# Reading a Nanobody Interface, Swap by Swap

The target is a bacterial group II intron maturase-specific domain-containing protein.

Target sequence: MSKAALKSMRQKIRTLRVRTRTELSLGEIAKWLNPIINGWLAYYGCYTRSALYGLCRHVNMTLVRWARRKFKPLRQHKIKAMLFLAKIADQYPNLFAHWRAGMIGAFA

Starting nanobody, numbered sequentially along the chain: QVQLQESGGGLVQAGGSLRLSCAASGNISSIYYMGWYRQAPGKEREFVAGILGSSTDYADSVKGRFTISRDNAKNTVYLQMNSLKPEDTAVYYCAARNFITDEDYWGQGTQVTVSS

Predicted structure:
Amino acid sequence: MSKAALKSMRQKIRTLRVRTRTELSLGEIAKWLNPIINGWLAYYGCYTRSALYGLCRHVNMTLVRWARRKFKPLRQHKIKAMLFLAKIADQYPNLFAHWRAGMIGAFA
Amino acid sequence: QVQLQESGGGLVQAGGSLRLSCAASGNISSIYYMGWYRQAPGKEREFVAGILGSSTDYADSVKGRFTISRDNAKNTVYLQMNSLKPEDTAVYYCAARNFITDEDYWGQGTQVTVSS
């Protein structure tokens, strides 16, 4: 996967400004992002797993930033927030498209 | 549906201690956030302490005196209240939130009265 394609996909996520949408539930964020992530998996899934993993890690870290902004107990605890979302991904592997595809290891 | 049952409230002298408990039952699989709020007569309900997973947070007015903890095997959250002051007098409410949907649940409350 080219550096330009990865940059474009990261930019797509940044333009959505997910981190600031603290009024949305995690389920609503999943409904919002899954069509985009499914498009990536369908179109780029034949590329190297390491390149696609980096992109899915970017999504996961965006969710960590969102959770830290939304939930005060996590706000000053980046590592605890990462571990907490990794636990959620383990318990609900079908919530996000890339979690179901096995790309959940970016949480620590 | 999630049900929350508080217990452990009562009358205590200033400087004393109480331990509140809140047992969660029902469909609790997505209940990762639990917390305590309180409401004094004529005041708005205010945050006291919260726990999300293993991470905790406290209102400034209770830091160092109150400790929130959780027993996952019993689906119960506790509020250990030490060095109690008359201004801690309030009805204490247990709250829980479904982390996936943001649905909130509240208990009926338990009275805490701190006499001077």
């Amino acid at each position: 996967m080219s550096k330009a394609a990865l940059k474009s996909m990261r930019q797509k996520i940044r333009t959505l400004r997910v981190r600031t949408r603290t009024e949305l539930s995690l389920g609503e964020i999943a409904k919002w992002l899954n069509p985009i992530i499914n498009g990536w998996l369908a179109y780029y899934g034949c590329y190297t797993r390491s390149a696609l993993y980096g992109l899915c890690r970017h999504v996961n870290m965006t969710l960590v930033r969102w959770a830290r902004r939304k939930f005060k107990p996590l706000r000053q605890h980046k590592i605890k927030a990462m571990l907490f979302l990794a636990k959620i991904a383990d318990q609900y592997p079908n919530l996000f498209a890339h979690w179901r595809a096995g790309m959940i290891g970016a949480f620590a | 549906q999630v049900q929350l049952q508080e217990s452990g409230g009562g009358l205590v002298q200033a400087g004393g201690s109480l331990r509140l408990s809140c047992a969660a039952s029902g469909n609790i699989s997505s209940i990762y956030y639990m917390g305590w709020y309180r409401q004094a007569p004529g005041k708005e309900r205010e945050f006291v302490a919260g726990i999300l997973g293993s991470s905790t947070d406290y209102a400034d007015s209770v830091k160092g005196r109150f400790t929130i903890s959780r027993d996952n095997a019993k689906n119960t959250v506790y509020l250990q209240m030490n060095s109690l002051k008359p201004e801690d007098t309030a009805v204490y409410y247990c709250a829980a939130r479904n982390f996936i949907t943001d649905e909130d649940y509240w208990g009926q409350g338990t009275q805490v009265t701190v006499s001077s």

All structures and binding effects here come from computation, not measurement.

## 1. S55R

In the binder's CDR2 loop, Ser55 rests against target Pro73. What is your call on S55R: keep, cut, or indifferent?

Prediction: Cut; binding worsens sharply. The variant has no reliably modelled pose, so we can only guess that arginine is too bulky here.

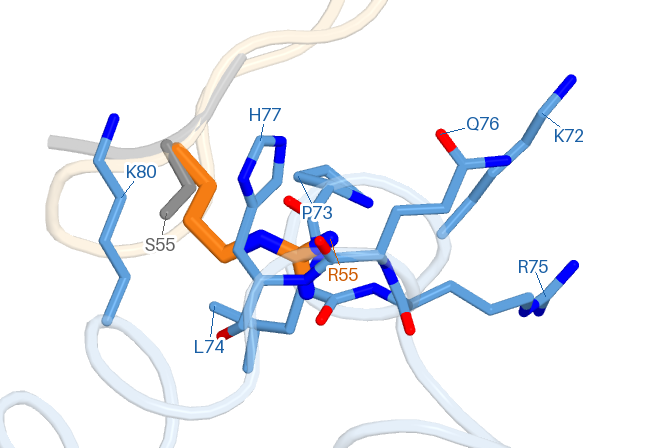
S55R, overlaid on the earlier pose, with the old side chain gray, the new one orange, and target residues including Pro73 and Lys80 blue. These views use one predicted model apiece and draw its polar contacts as dashes; some don't hold up in repeat predictions, and the text doesn't count them.

## 2. F99W

Phe99, in CDR3, nestles among target Leu26, Phe71, Phe84, Leu85 and Ile88. How does F99W affect complex formation?

Prediction: Complex formation is strongly disfavoured. No trustworthy pose emerges; perhaps this hydrophobic patch cannot accommodate the larger ring system.

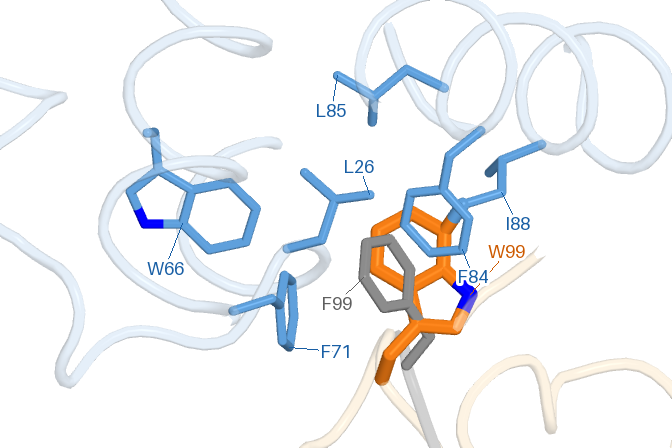
F99W among target Leu26, Trp66, Phe71, Phe84, Leu85 and Ile88.

## 3. F99I

F99I offers that same target patch a branched aliphatic side chain in place of binder Phe99. Would you keep this variant or drop it?

Prediction: Keep it; binding improves, and this becomes the baseline. Ile99 touches only target Phe84 and Ile88, but binder Tyr33 now reaches target Phe71 and Pro73. A smaller hydrophobe may let neighbouring loops settle closer.

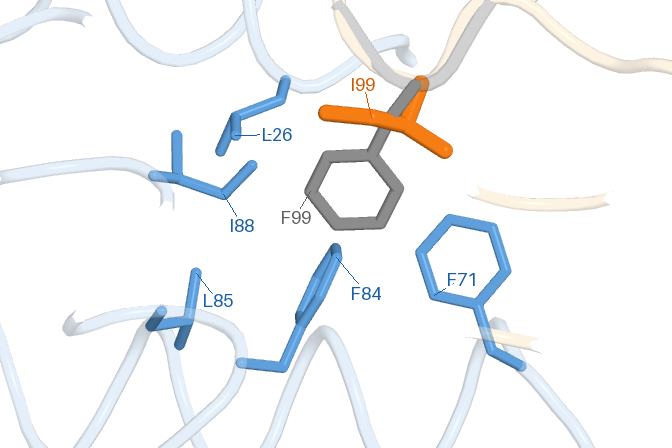
F99I among target Leu26, Phe71, Phe84, Leu85 and Ile88.

## 4. D102N

Asp102, in CDR3, touches target Ser25 and forms a salt bridge with Lys70. Does D102N make a stronger or weaker binder?

Prediction: Much weaker. Asn102 retains Ser25 and hydrogen-bonds to target Lys70 and the Glu23 backbone, while binder Tyr33 loses its contacts. Neutral hydrogen bonds apparently cannot replace the charge pair.

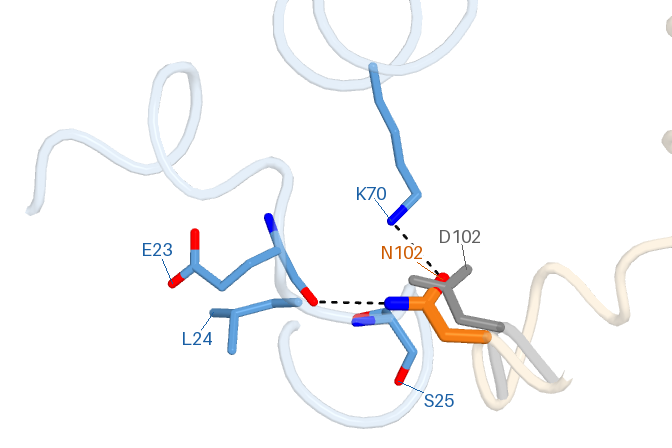
D102N beside target Glu23, Ser25 and Lys70.

## 5. Y33W

Tyr33, in CDR1, leans on target Phe71 and Pro73. Give me a call on Y33W: keep, cut, or indifferent?

Prediction: Cut; binding worsens. Trp33 finds no lasting contact, although binder Ile99 picks up Phe71. The broader ring probably fits this surface poorly.

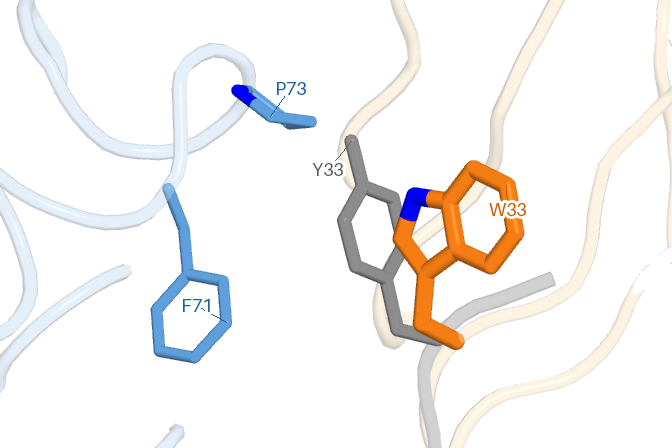
Y33W with target Phe71 and Pro73.

## 6. L52Y

Leu52, in CDR2, sits among target Phe71, Pro73, Leu74 and Phe84. What does L52Y do to complex formation?

Prediction: It is heavily disfavoured. Tyr52 holds only Phe71 and Pro73, and binder Tyr33 and Ser55 lose their packing too. The long, rigid ring may push the surfaces apart.

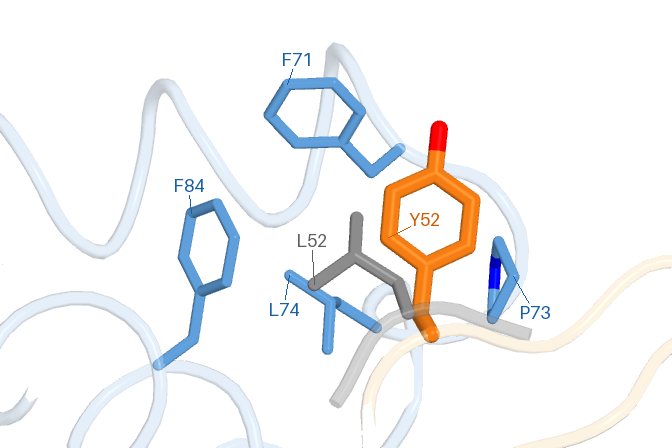
L52Y among target Phe71, Pro73, Leu74 and Phe84.

## 7. S54T/D57G

In CDR2, Ser54 grazes target Lys80, while Asp57 lies against target Lys72 and Pro73, forming a salt bridge with Lys72. Would you keep S54T/D57G or drop it?

Prediction: Drop it; binding suffers badly. Thr54 remains peripheral, and Gly57 merely brushes Pro73. Losing aspartate's charge and packing is the likelier cause, though the paired swaps prevent a firm verdict.

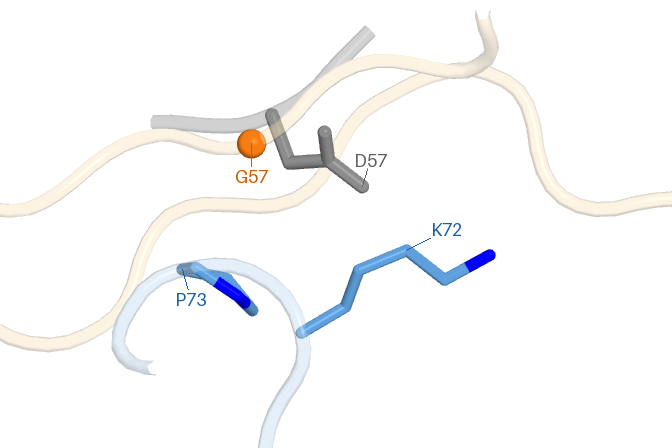
D57G beside target Lys72 and Pro73.

## 8. S29L

Ser29, in CDR1, makes a backbone hydrogen bond to target Tyr92. With S29L, would you expect a stronger or weaker binder?

Prediction: Stronger, and S29L joins the baseline. Leu29 only skims target Gln91, but binder Ile31 gains target Ile88 and Tyr92, and binder Ile99 forms a backbone-to-backbone hydrogen bond with target Leu26. The benefit seems indirect, through repositioned loops.

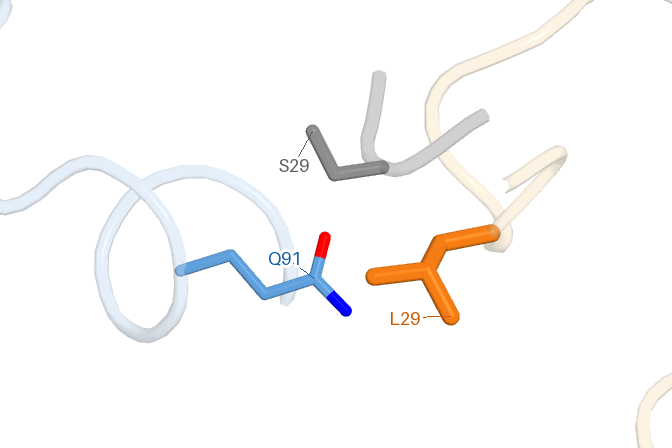
S29L near target Gln91, with the old binder overlaid on the new pose.

## 9. L52Y

On this baseline, binder Leu52 still contacts target Phe71, Pro73, Leu74 and Phe84. What is your call on L52Y now: keep, cut, or indifferent?

Prediction: Cut; binding falls steeply. This time Tyr52 retains Leu74 and Phe84 instead. In both backgrounds tyrosine covers only part of leucine's patch, suggesting a shape mismatch.

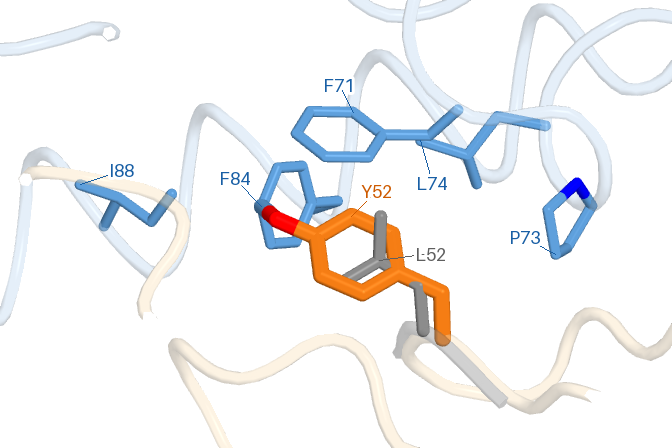
L52Y with target Phe71, Pro73, Leu74, Phe84 and Ile88.

## 10. S55W

Binder Ser55 now both touches target Pro73 and hydrogen-bonds to its backbone. How does complex formation respond to S55W?

Prediction: It is strongly disfavoured. Trp55 trades Pro73 for target Leu74 and Lys80, and binder Ile99 loses its backbone bond. Added bulk and the missing hydroxyl may both matter.

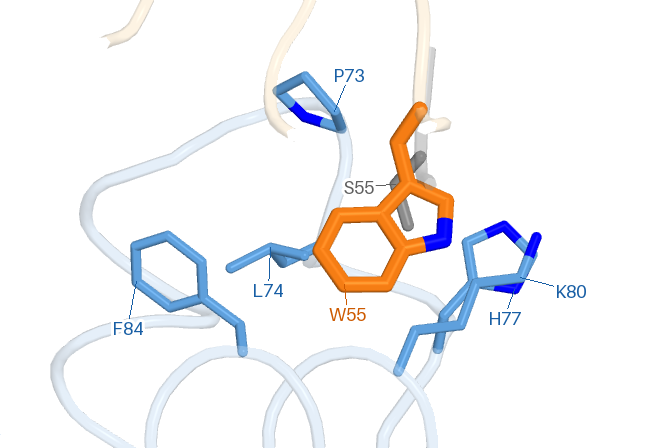
S55W near target Pro73, Leu74 and Lys80.

## 11. S30W/D102N

Ser30, in CDR1, contacts target Lys87; binder Asp102 meets target Ser25 and pairs with Lys70. Would you keep or drop S30W/D102N?

Prediction: Drop it; binding suffers. Trp30 spreads over target Phe84, Lys87, Ile88, Gln91 and Tyr92, while Asn102 again exchanges the salt bridge for hydrogen bonds. The loss is milder than with D102N alone, so tryptophan may compensate somewhat, although the baselines differ.

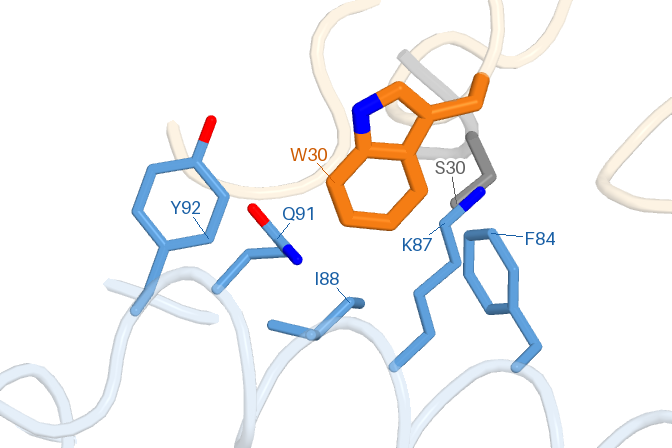
S30W with target Phe84, Lys87, Ile88, Gln91 and Tyr92.

## 12. S55D

Return to binder Ser55, hydrogen-bonded to the backbone of target Pro73. Does S55D give a stronger or weaker binder?

Prediction: Far weaker. Asp55 touches target Pro73, Leu74 and Lys80, even forming a salt bridge with that lysine, but the hydrogen bond disappears. A carboxylate cannot donate to a backbone carbonyl, which may outweigh the new charge pair.

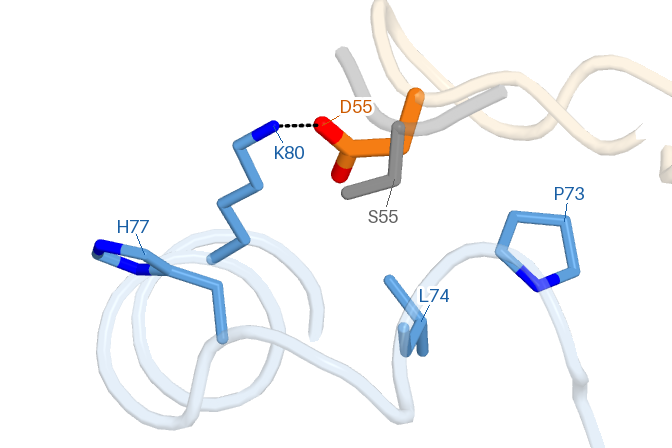
S55D beside target Pro73, Leu74, His77 and Lys80.

## 13. S55T

S55T adds a methyl group where binder Ser55 meets target Pro73. Your call: keep, cut, or indifferent?

Prediction: Indifferent; binding is about flat, and serine stays. Thr55 preserves the hydrogen bond and adds target Leu74, His77 and Lys80. Across the swaps here, a small hydroxyl-bearing side chain seems to matter more than extra contacts.

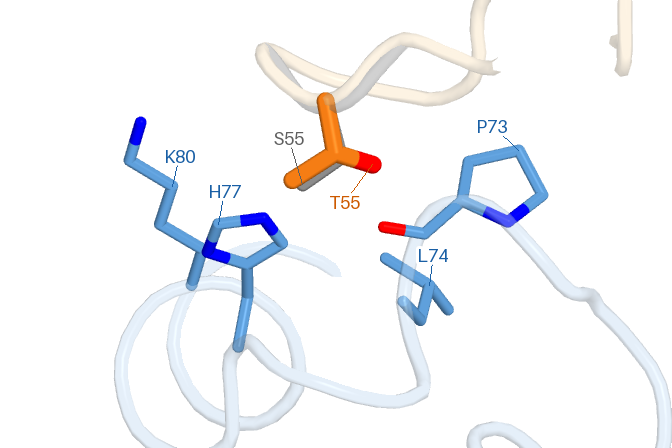
S55T beside target Pro73, Leu74, His77 and Lys80.

## 14. S30I/S54A

Binder Ser30 rests on target Lys87, and binder Ser54 just reaches target Lys80. What do you expect S30I/S54A to do to complex formation?

Prediction: It is favoured, and both swaps enter the baseline. Ile30 adds target Phe84, while Ala54 stays marginal. Binder Asp57 loses its salt bridge, and binder Ile99 leaves target Ile88. New hydrophobic packing plausibly outweighs those losses, but neither swap is tested alone.

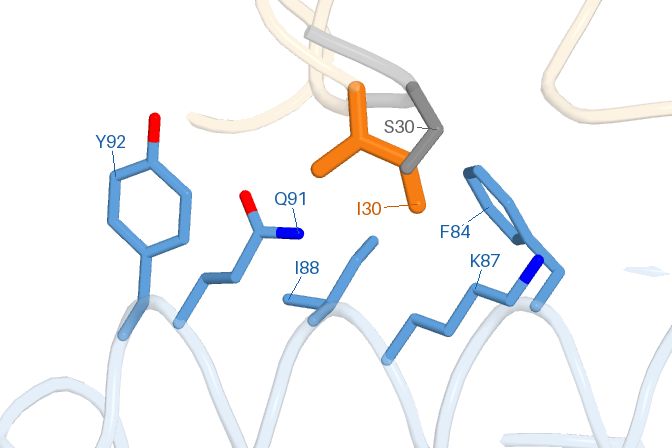
S30I near target Phe84, Lys87 and Ile88.

## 15. G53R/T56Y

In CDR2, Gly53 and Thr56 lightly brush target Phe84 and Pro73, respectively. Is G53R/T56Y a variant to keep or drop?

Prediction: Drop it; binding suffers greatly. Arg53 meets target Phe84 and Lys87, binder Ile30 loses Phe84, and Tyr56 hardly engages. Crowding or repulsion from Lys87 could be responsible, though tyrosine may contribute.

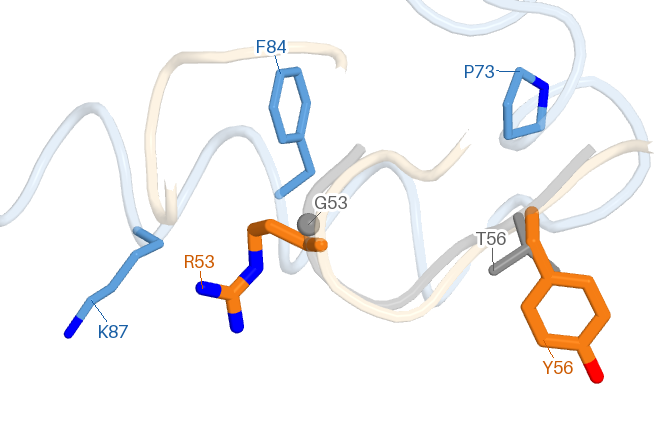
G53R/T56Y with target Pro73, Phe84 and Lys87.

## 16. L29I/I99S

Binder Leu29 grazes target Tyr92; binder Ile99 contacts target Phe71 and Phe84 and bonds to the Leu26 backbone. Would you call L29I/I99S stronger or weaker?

Prediction: Much weaker. Ile29 settles against target Gln91, but Ser99 retains only Phe84 and loses the backbone bond. Serine is probably too small and polar for this patch, although its effect is not isolated.

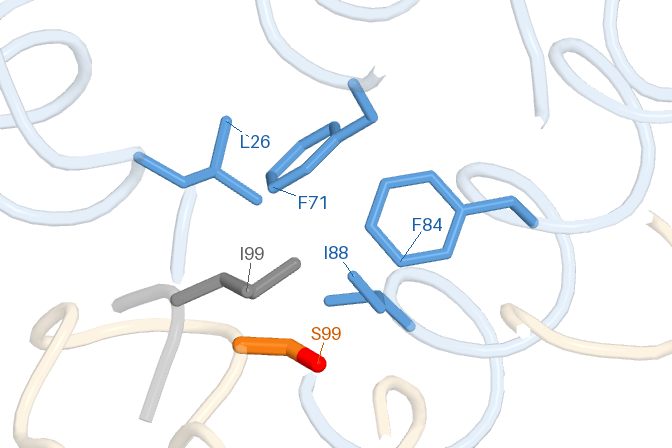
I99S among target Leu26, Phe71, Phe84 and Ile88.

## 17. G53D

Binder Gly53 sits at the edge of target Phe84. Give me a call on G53D: keep, cut, or indifferent?

Prediction: Indifferent; binding is essentially unchanged, and glycine stays. Asp53 contacts Phe84 and forms a salt bridge with target Lys87, while binder Asp57 regains its bridge to target Lys72. These contacts do not explain the flat result; the cost of shedding water may offset them.

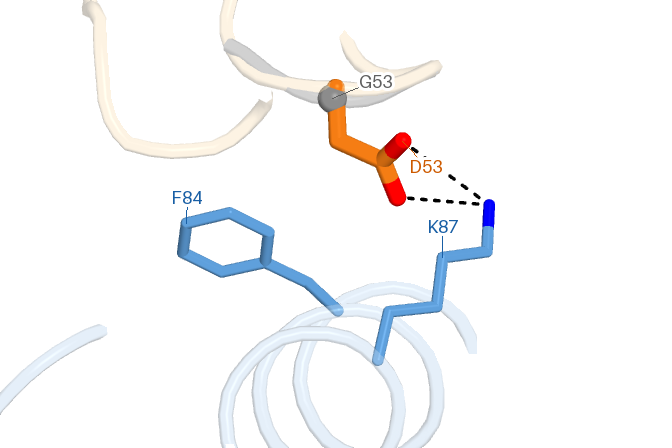
G53D beside target Phe84 and Lys87.

## What this target wants

The best design carries S29L/S30I/S54A/F99I. It has a confidently modelled interface and is predicted to bind far better than the starting nanobody.

Final sequence: QVQLQESGGGLVQAGGSLRLSCAASGNILIIYYMGWYRQAPGKEREFVAGILGASTDYADSVKGRFTISRDNAKNTVYLQMNSLKPEDTAVYYCAARNIITDEDYWGQGTQVTVSS

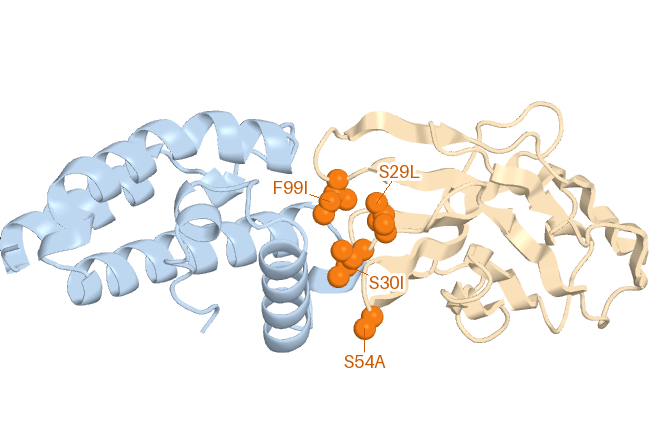
The final complex, with the target pale blue, the binder pale orange, and the S29L/S30I/S54A/F99I side chains as orange spheres.

The predictions favour medium-sized aliphatic side chains around target Phe71 and Phe84: binder Leu52 and Ile99 touch both, and Ile30 adjoins Phe84. Binder Tyr33 suits target Phe71 and Pro73, while binder Leu29 seems to help Ile31 reach target Ile88 and Tyr92. Binder Ile100, never varied, supplies backbone hydrogen bonds to target Ser25 and Gly27.

Around this core, they favour serine or threonine at binder position 55 beside target Pro73, aspartate at 102 facing target Lys70, and probably aspartate at 57 near target Lys72.

They argue against tryptophan at binder positions 33 or 99, tyrosine at 52, bulk or charge at 55, and neutralising 102. Paired swaps also cast doubt on serine at 99 and arginine at 53. Extra contacts, even salt bridges, do not guarantee better predicted binding; fit across the whole interface appears to count for more.